# Minibinder variants against a stress-response A/B barrel protein

The target was a bacterial stress-response A/B barrel domain-containing protein.

Target sequence: MIRHTVVFSLKHEPHSLETKRFLHDAKKILTGIKGVAHFEQLRQVSPKNDYQFGFSMEFADQAAYTRYNEHPDHVAFVRDRWVPEVEKFLEIDYVPLGFG

Starting binder sequence: DDNVEFSPQQIRNIIGFIQGYAQQALEAVEAGDEEAAERRAAQVAIFAELLVQAVRNYFRFQRRKQQ

This is the structural model for those sequences.
Amino acid sequence: MIRHTVVFSLKHEPHSLETKRFLHDAKKILTGIKGVAHFEQLRQVSPKNDYQFGFSMEFADQAAYTRYNEHPDHVAFVRDRWVPEVEKFLEIDYVPLGFG
Amino acid sequence: DDNVEFSPQQIRNIIGFIQGYAQQALEAVEAGDEEAAERRAAQVAIFAELLVQAVRNYFRFQRRKQQ
Repeated sequence: MIRHTVVFSLKHEPHSLETKRFLHDAKKILTGIKGVAHFEQLRQVSPKNDYQFGFSMEFADQAAYTRYNEHPDHVAFVRDRWVPEVEKFLEIDYVPLGFG
Repeated sequence: DDNVEFSPQQIRNIIGFIQGYAQQALEAVEAGDEEAAERRAAQVAIFAELLVQAVRNYFRFQRRKQQ
């Protein structure tokens, strides 16, 4: 299992219609891709950084994650929505440490 | 849209995508996976065009701010 996370800030104002549209469209597009599990949209609330939002999702294995990254809908979302609308982001991916 | 302002950080973001896709293309070549290699190389080309647009728009907006 791989947990894929990203924290990010948009160029849009946090409470704007544009932000609501981005988050709505991202959820629709990304959860429509086979292999995406436990998708969550999150508000970043730590005072120790200034990112605004986060996504979290799981993939069964590396092959599923690779198919997600290659998927035409994912590529189009990155090109058409992420690149022009996201100011900054940090991706952090995890695997379990092997404990039960 | 040609009129989208890009920041230096967004340009850095685009470059990061290009670097990732290029590395994946190389790995696919080394693995003998022709289809994946071609697909990842095509992704590099797509984002390279986006980078050109972003750089042009960045400097166009910089010139407007100085008028």

Nothing was measured experimentally; all structures and binding effects were computational predictions.

Variant 1. F6Y left predicted affinity essentially unchanged from the starting design. In the binder's N-terminal loop, tyrosine rested against target V83 and P84 just as phenylalanine had, suggesting that the shared ring mattered more than the added hydroxyl. The replacement was not kept.

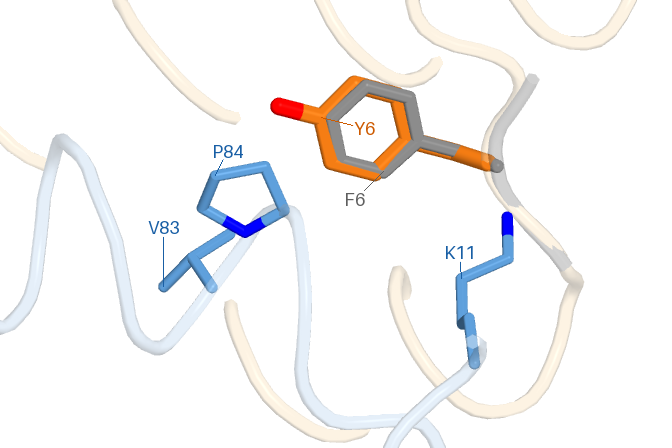
F6Y, with the old side chain in gray, the new one in orange, and target K11, V83 and P84 in blue. Here and below, any dashes link polar atoms that lie close in one sampled model; the text counts only contacts that most of the models share.

Variant 2. F6Y, R40N and V52A together held predicted affinity about level. Binder Y6 again met target V83 and P84. In binder helix 2, N40 exchanged arginine's salt bridge and packing with target E70 for a hydrogen bond, while position 52 had no steady contact either way. That bond, or new packing of binder L50 on target R79, may have offset the loss. The starting design was retained.

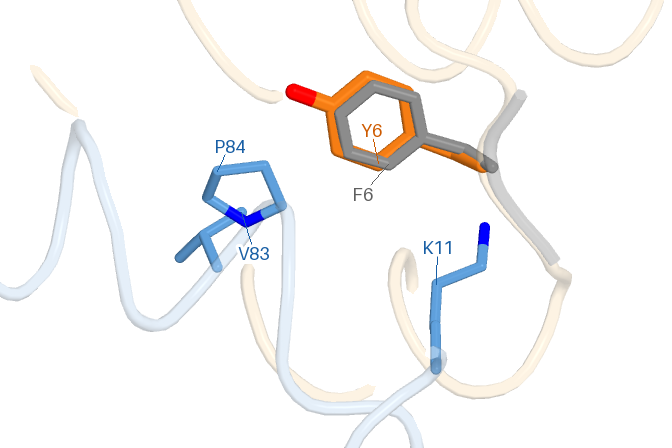
F6Y beside target K11, V83 and P84.

Variant 3. With Q9R, I14K and F47L, predicted affinity fell sharply. Binder Q9 had lain against target E87 and K88, binder I14 against target V83, and binder F47 against target V78 and R79. The variant could not be placed reliably and was dropped. A lysine facing nonpolar valine was one plausible cost, but no replacement was isolated.

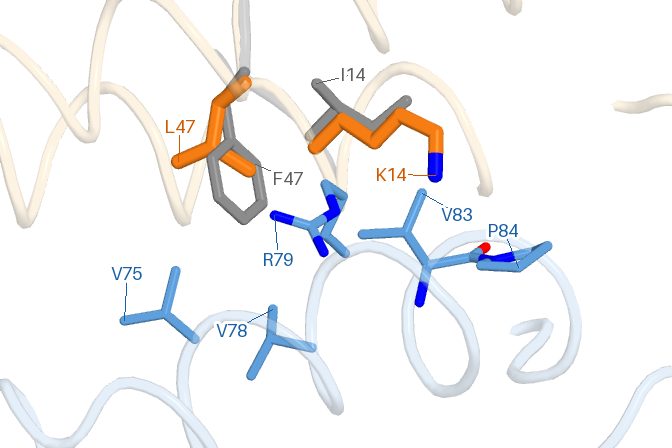
F47L and I14K overlaid on the earlier pose, with target V78, R79 and V83.

Variant 4. S7V, Q9K and R39K produced a large decrease in predicted affinity. No dependable complex emerged, and the set was discarded. Valine lacks the hydroxyl with which binder S7 had hydrogen-bonded to target E87, and binder K9 might have repelled target K88. R39K preserved the charge that had paired with target E70.

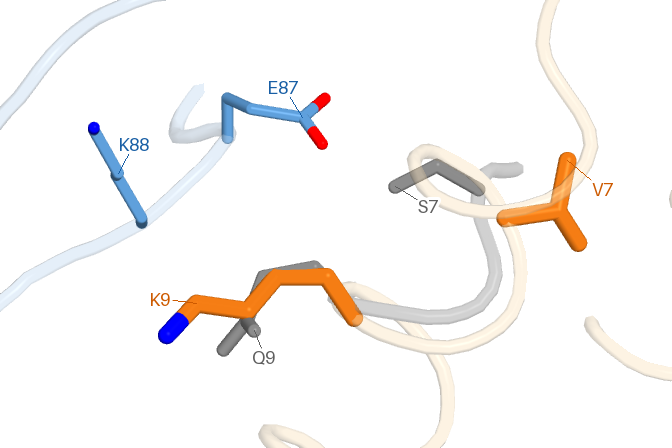
Q9K and S7V overlaid on the earlier pose, with target E87 and K88.

Variant 5. R39E made little difference to predicted affinity and was not kept. On binder helix 2, a salt bridge to target E70 became a close approach of two negative charges. The contacts did not explain why this was tolerated.

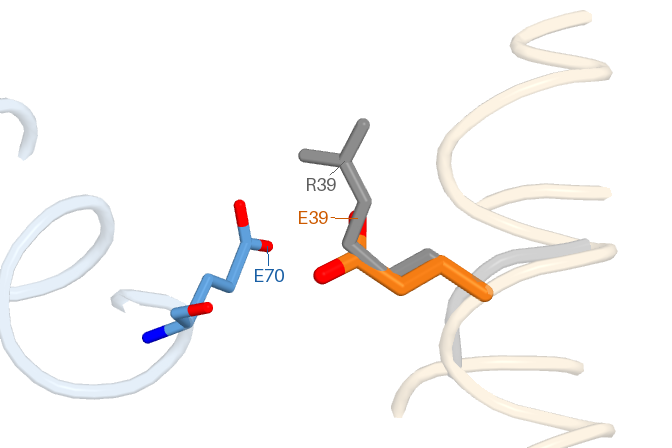
R39E next to target E70.

Variant 6. After V4L, E5D and F47H, predicted affinity fell steeply. The binding arrangement became uncertain, and none was retained. In the binder loop, V4 had only grazed target P84, and binder E5 had bonded to target K11 through backbone. A more polar ring at binder position 47 may have packed poorly on target V78 and R79, though the loop replacements could also have contributed.

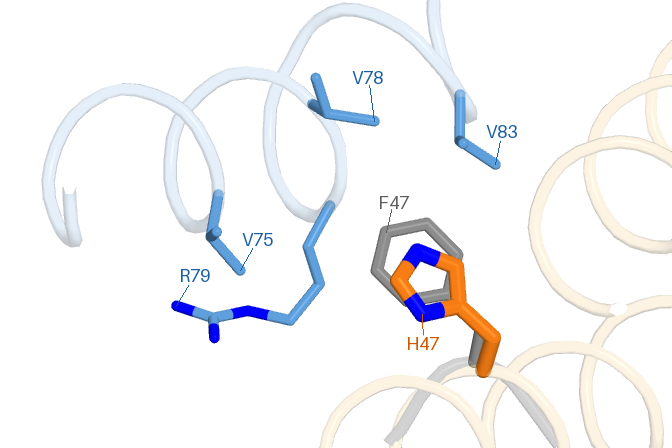
F47H overlaid on the earlier pose, with target V75, V78, R79 and V83.

Variant 7. Q43H alone greatly decreased predicted affinity and was rejected. The glutamine in binder helix 2 had only brushed target N69, E70 and V75, yet histidine left no trustworthy model of the complex. Such light contacts did not account for so large a loss.

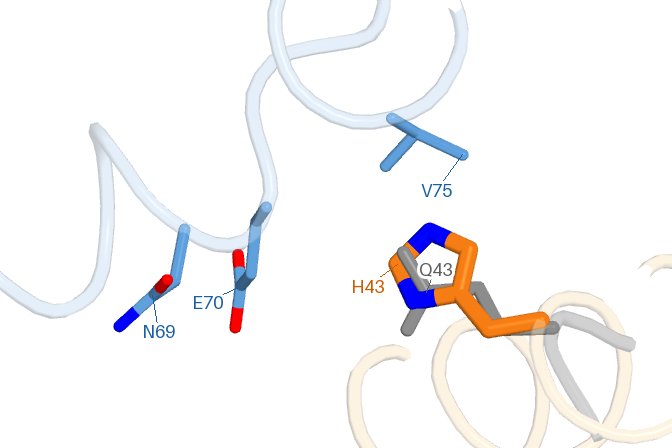
Q43H overlaid on the earlier pose, with target N69, E70 and V75.

Variant 8. Combining N13L, R39K and R40M made predicted affinity fall far below that of the starting design, which stayed in place. The new contacts could not be modelled with confidence. Leucine could not reproduce the hydrogen bond from binder N13 to the backbone of target E87, nor methionine the salt bridge from binder R40 to target E70. Either loss might have contributed.

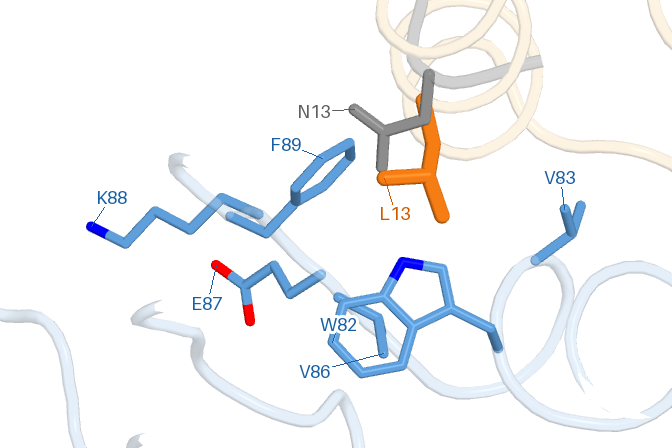
N13L among target W82, V83, E87 and F89.

Variant 9. I46E increased predicted affinity, giving a new best design so far. The isoleucine in binder helix 2 had packed against target R79; glutamate preserved that packing and added a salt bridge. Pairing opposite charges probably supplied the gain.

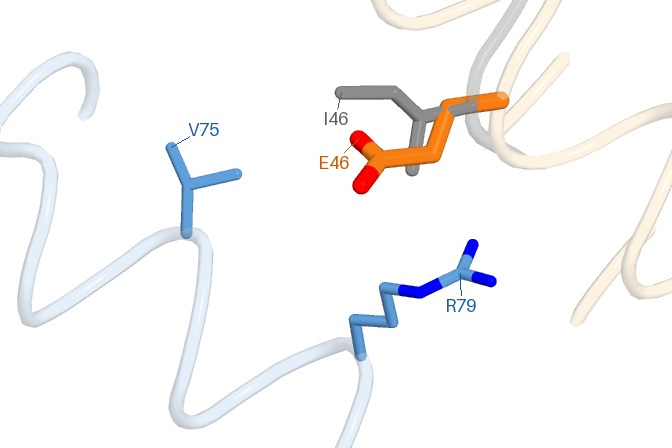
I46E beside target V75 and R79.

Variant 10. When Q24R was added, predicted affinity rose. In binder helix 1, glutamine had scarcely reached target N69, whereas the longer, positive arginine formed a salt bridge with target E70, a likely source of the increase. Binder L50 also gained packing on target R79. Q24R was carried forward with I46E.

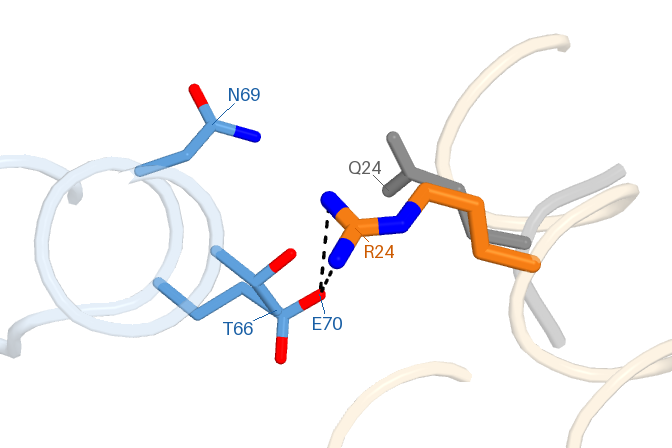
Q24R near target T66, N69 and E70.

Variant 11. R24Y decreased predicted affinity. Tyrosine gave up the salt bridge to target E70, instead lying against target T66 and N69 and hydrogen-bonding to the latter. Binder Y21 gained contacts with target N69 and E70, while binder Q9 lost its packing on target E87. The new contacts apparently did not repay the losses, and the binder kept R24.

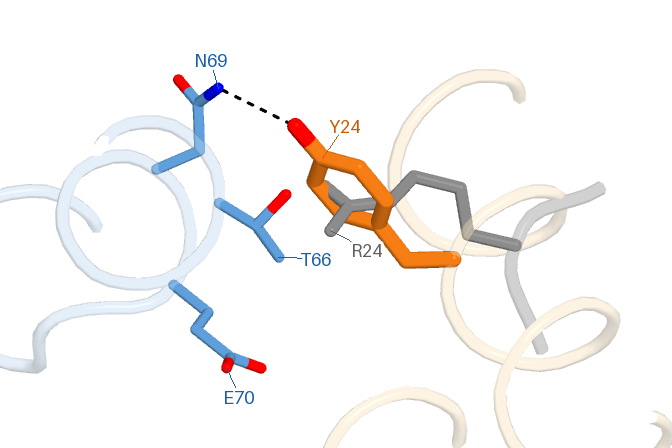
R24Y near target T66, N69 and E70.

Variant 12. With F6Y and Q43I, predicted affinity rose, and both entered the best design so far. Binder Y6 maintained the contacts with target V83 and P84. Binder I43 settled against target V75, which glutamine had only skimmed, and binder Y21 gained a hydrogen bond to the backbone of target N69. Since F6Y alone had been neutral earlier, the new nonpolar packing was the likelier cause.

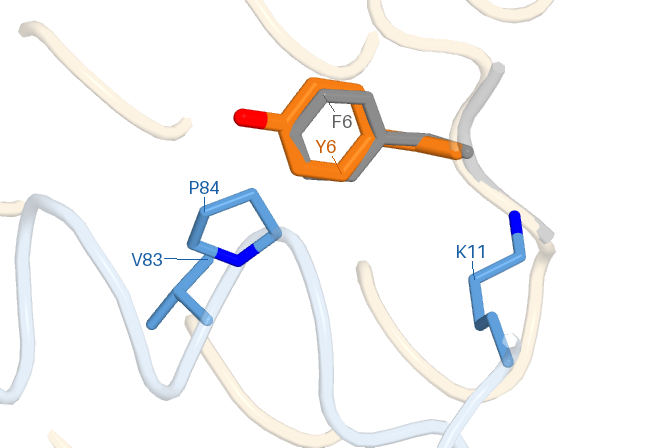
F6Y with target K11, V83 and P84.

Variant 13. I14L, E27Q and E46I together increased predicted affinity, and all were carried forward. Binder L14 still met target V83, and binder position 27 had no lasting contact before or after. Binder E46 had by now only a glancing contact with target V75 and R79, whereas the restored isoleucine packed against both; binder F47 also reached target V75. Fuller nonpolar packing may have helped, but the individual effects were not separated.

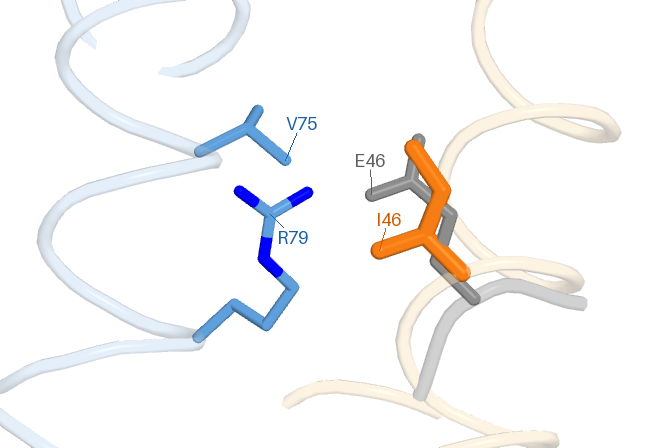
E46I beside target V75 and R79.

Variant 14. R24T with I43Y brought a fall in predicted affinity, so neither was kept. The short binder T24 lost the salt bridge to target E70. Binder Y43 still packed on target E70 and V75 and added a hydrogen bond to the former's backbone. Binder Y21 lost a hydrogen bond to target N69, and binder I46 left target V75. Lost charge, added bulk or both could have been responsible.

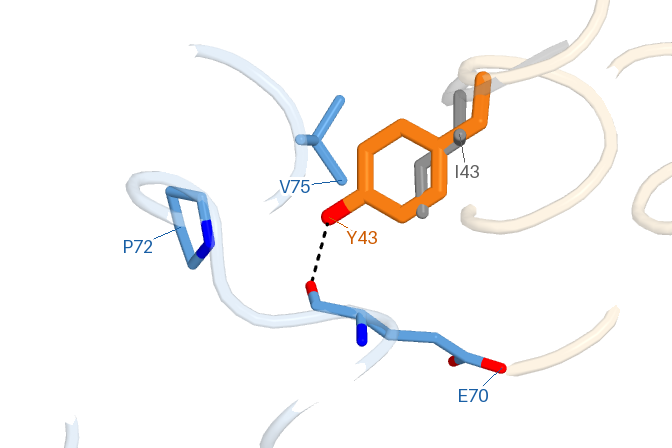
I43Y beside target E70, P72 and V75.

Variant 15. On introducing R40Y, predicted affinity decreased. Tyrosine stayed against target E70 but could not form arginine's salt bridge, and binder R24 lost its bridge too. Binder Y21 lost a hydrogen bond and binder I46 some packing. Although binder R39 gained packing on target E70, weaker charge pairing plausibly outweighed it. The binder kept R40.

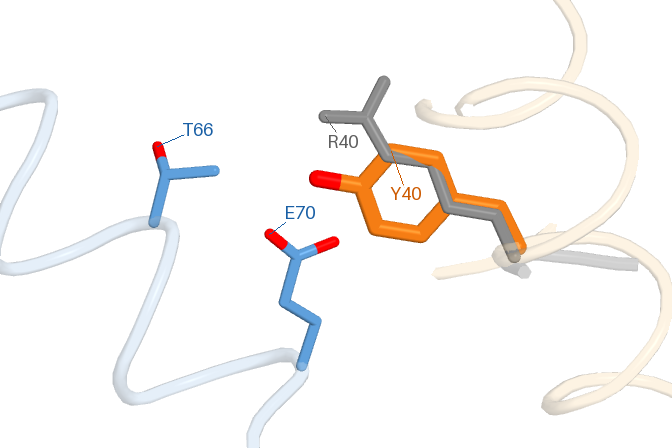
R40Y near target T66 and E70.

Variant 16. Y6D caused a steep fall in predicted affinity and was discarded. The binder's aromatic ring had covered target V83 and P84; with aspartate, no reliable placement was found. A short, charged side chain presumably suited this nonpolar patch poorly, whereas both phenylalanine and tyrosine could cover it.

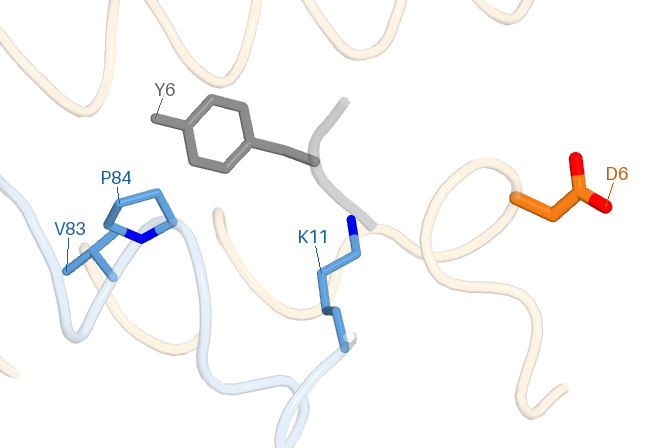
Y6D overlaid on the earlier pose, with target K11, V83 and P84.

Variant 17. R39W left predicted affinity about where it was and was not adopted. Tryptophan traded the salt bridge with target E70 for a hydrogen bond to its backbone and packing on target P72, while binder I46 lost its packing on target V75. Together with R39E, this suggested that binder position 39 did not need a positive charge.

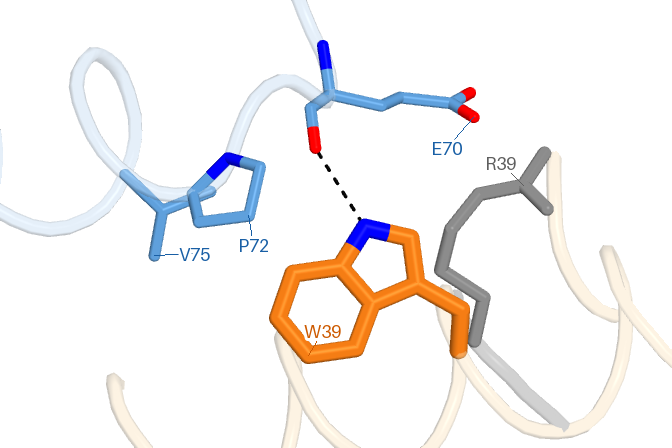
R39W beside target E70, P72 and V75.

Variant 18. With V4N, Q9R and R40E, predicted affinity decreased markedly. The complex was too uncertain to interpret, and the set was dropped. Binder V4 had rested on target P84, and binder Q9 on target E87. R40E reversed a charge facing target E70, a plausible penalty, though every variant with a positive residue at binder position 9 had also fared badly.

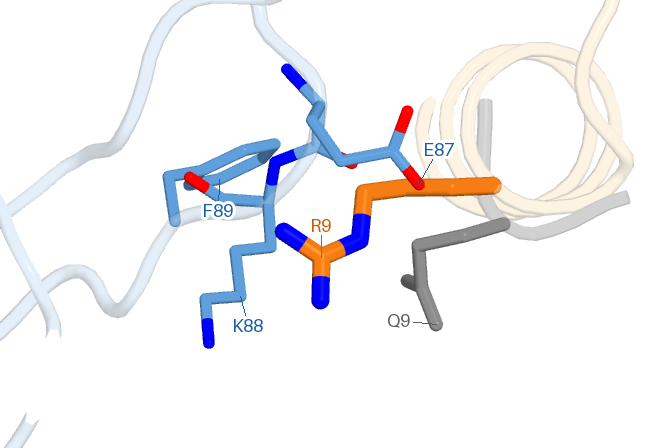
Q9R overlaid on the earlier pose, with target E87, K88 and F89.

Variant 19. N13F, L14M and R24M led to a large fall in predicted affinity and were not kept. Binder F13 packed on target V83 and F89 but lacked asparagine's hydrogen bond to the backbone of target E87. Binder M14 still met target V83, while binder M24 lost the salt bridge to target E70. Binder S7 and Q9 also lost their contacts with target E87. These losses probably outweighed new contacts made by binder Q10 and Y21.

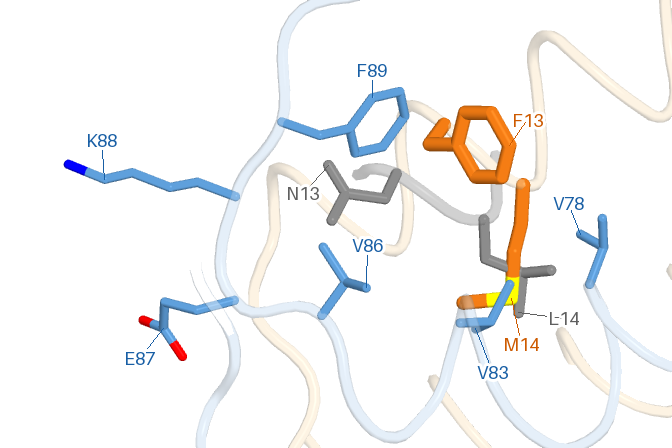
N13F and L14M among target V78, V83, E87 and F89.

Variant 13 was the best design overall, with predicted affinity far above that of the start. It carried F6Y, I14L, Q24R, E27Q and Q43I, with position 46 back at isoleucine.

Final binder sequence: DDNVEYSPQQIRNLIGFIQGYAQRALQAVEAGDEEAAERRAAIVAIFAELLVQAVRNYFRFQRRKQQ

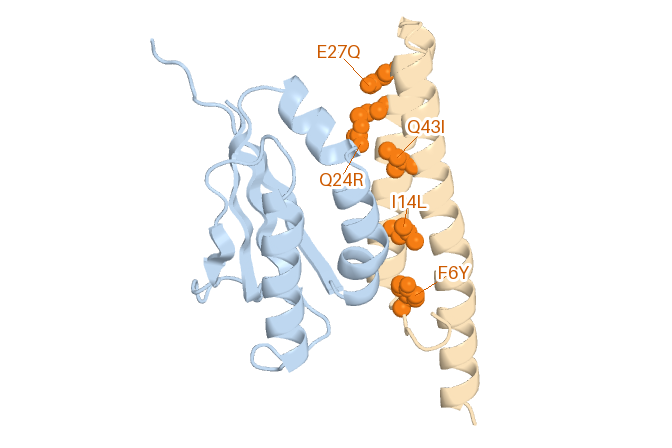
The final complex, with the target in pale blue, the binder in pale orange and side chains that differ from the start as orange spheres.

The predictions favored nonpolar cover over target V75, V78, W82, V83, P84 and F89. The binder supplied it with phenylalanine or tyrosine at position 6, L14 and F17 on helix 1, and I43, I46, F47 and L50 on helix 2. At binder position 46, glutamate paired with target R79 helped in an earlier background, so the preference there may depend on neighboring residues.

Around this patch, the favored design had polar side chains: binder S7 and N13 hydrogen-bonded to target E87, binder Q10 to target K11 and the backbone of target V83 and P84, and binder Y21 to target N69. Arginines at binder positions 24 and 40 were favored opposite target E70, although R40N was tolerated in an early combination. Binder position 39 accepted very different side chains.

The predictions argued against aspartate at binder position 6, histidine at 43 and tyrosine at 24 or 40. Positive charge at binder position 9 or 14, nonpolar residues at 7 or 13, and replacements of binder F47 also looked unfavorable, but were tested only in combinations.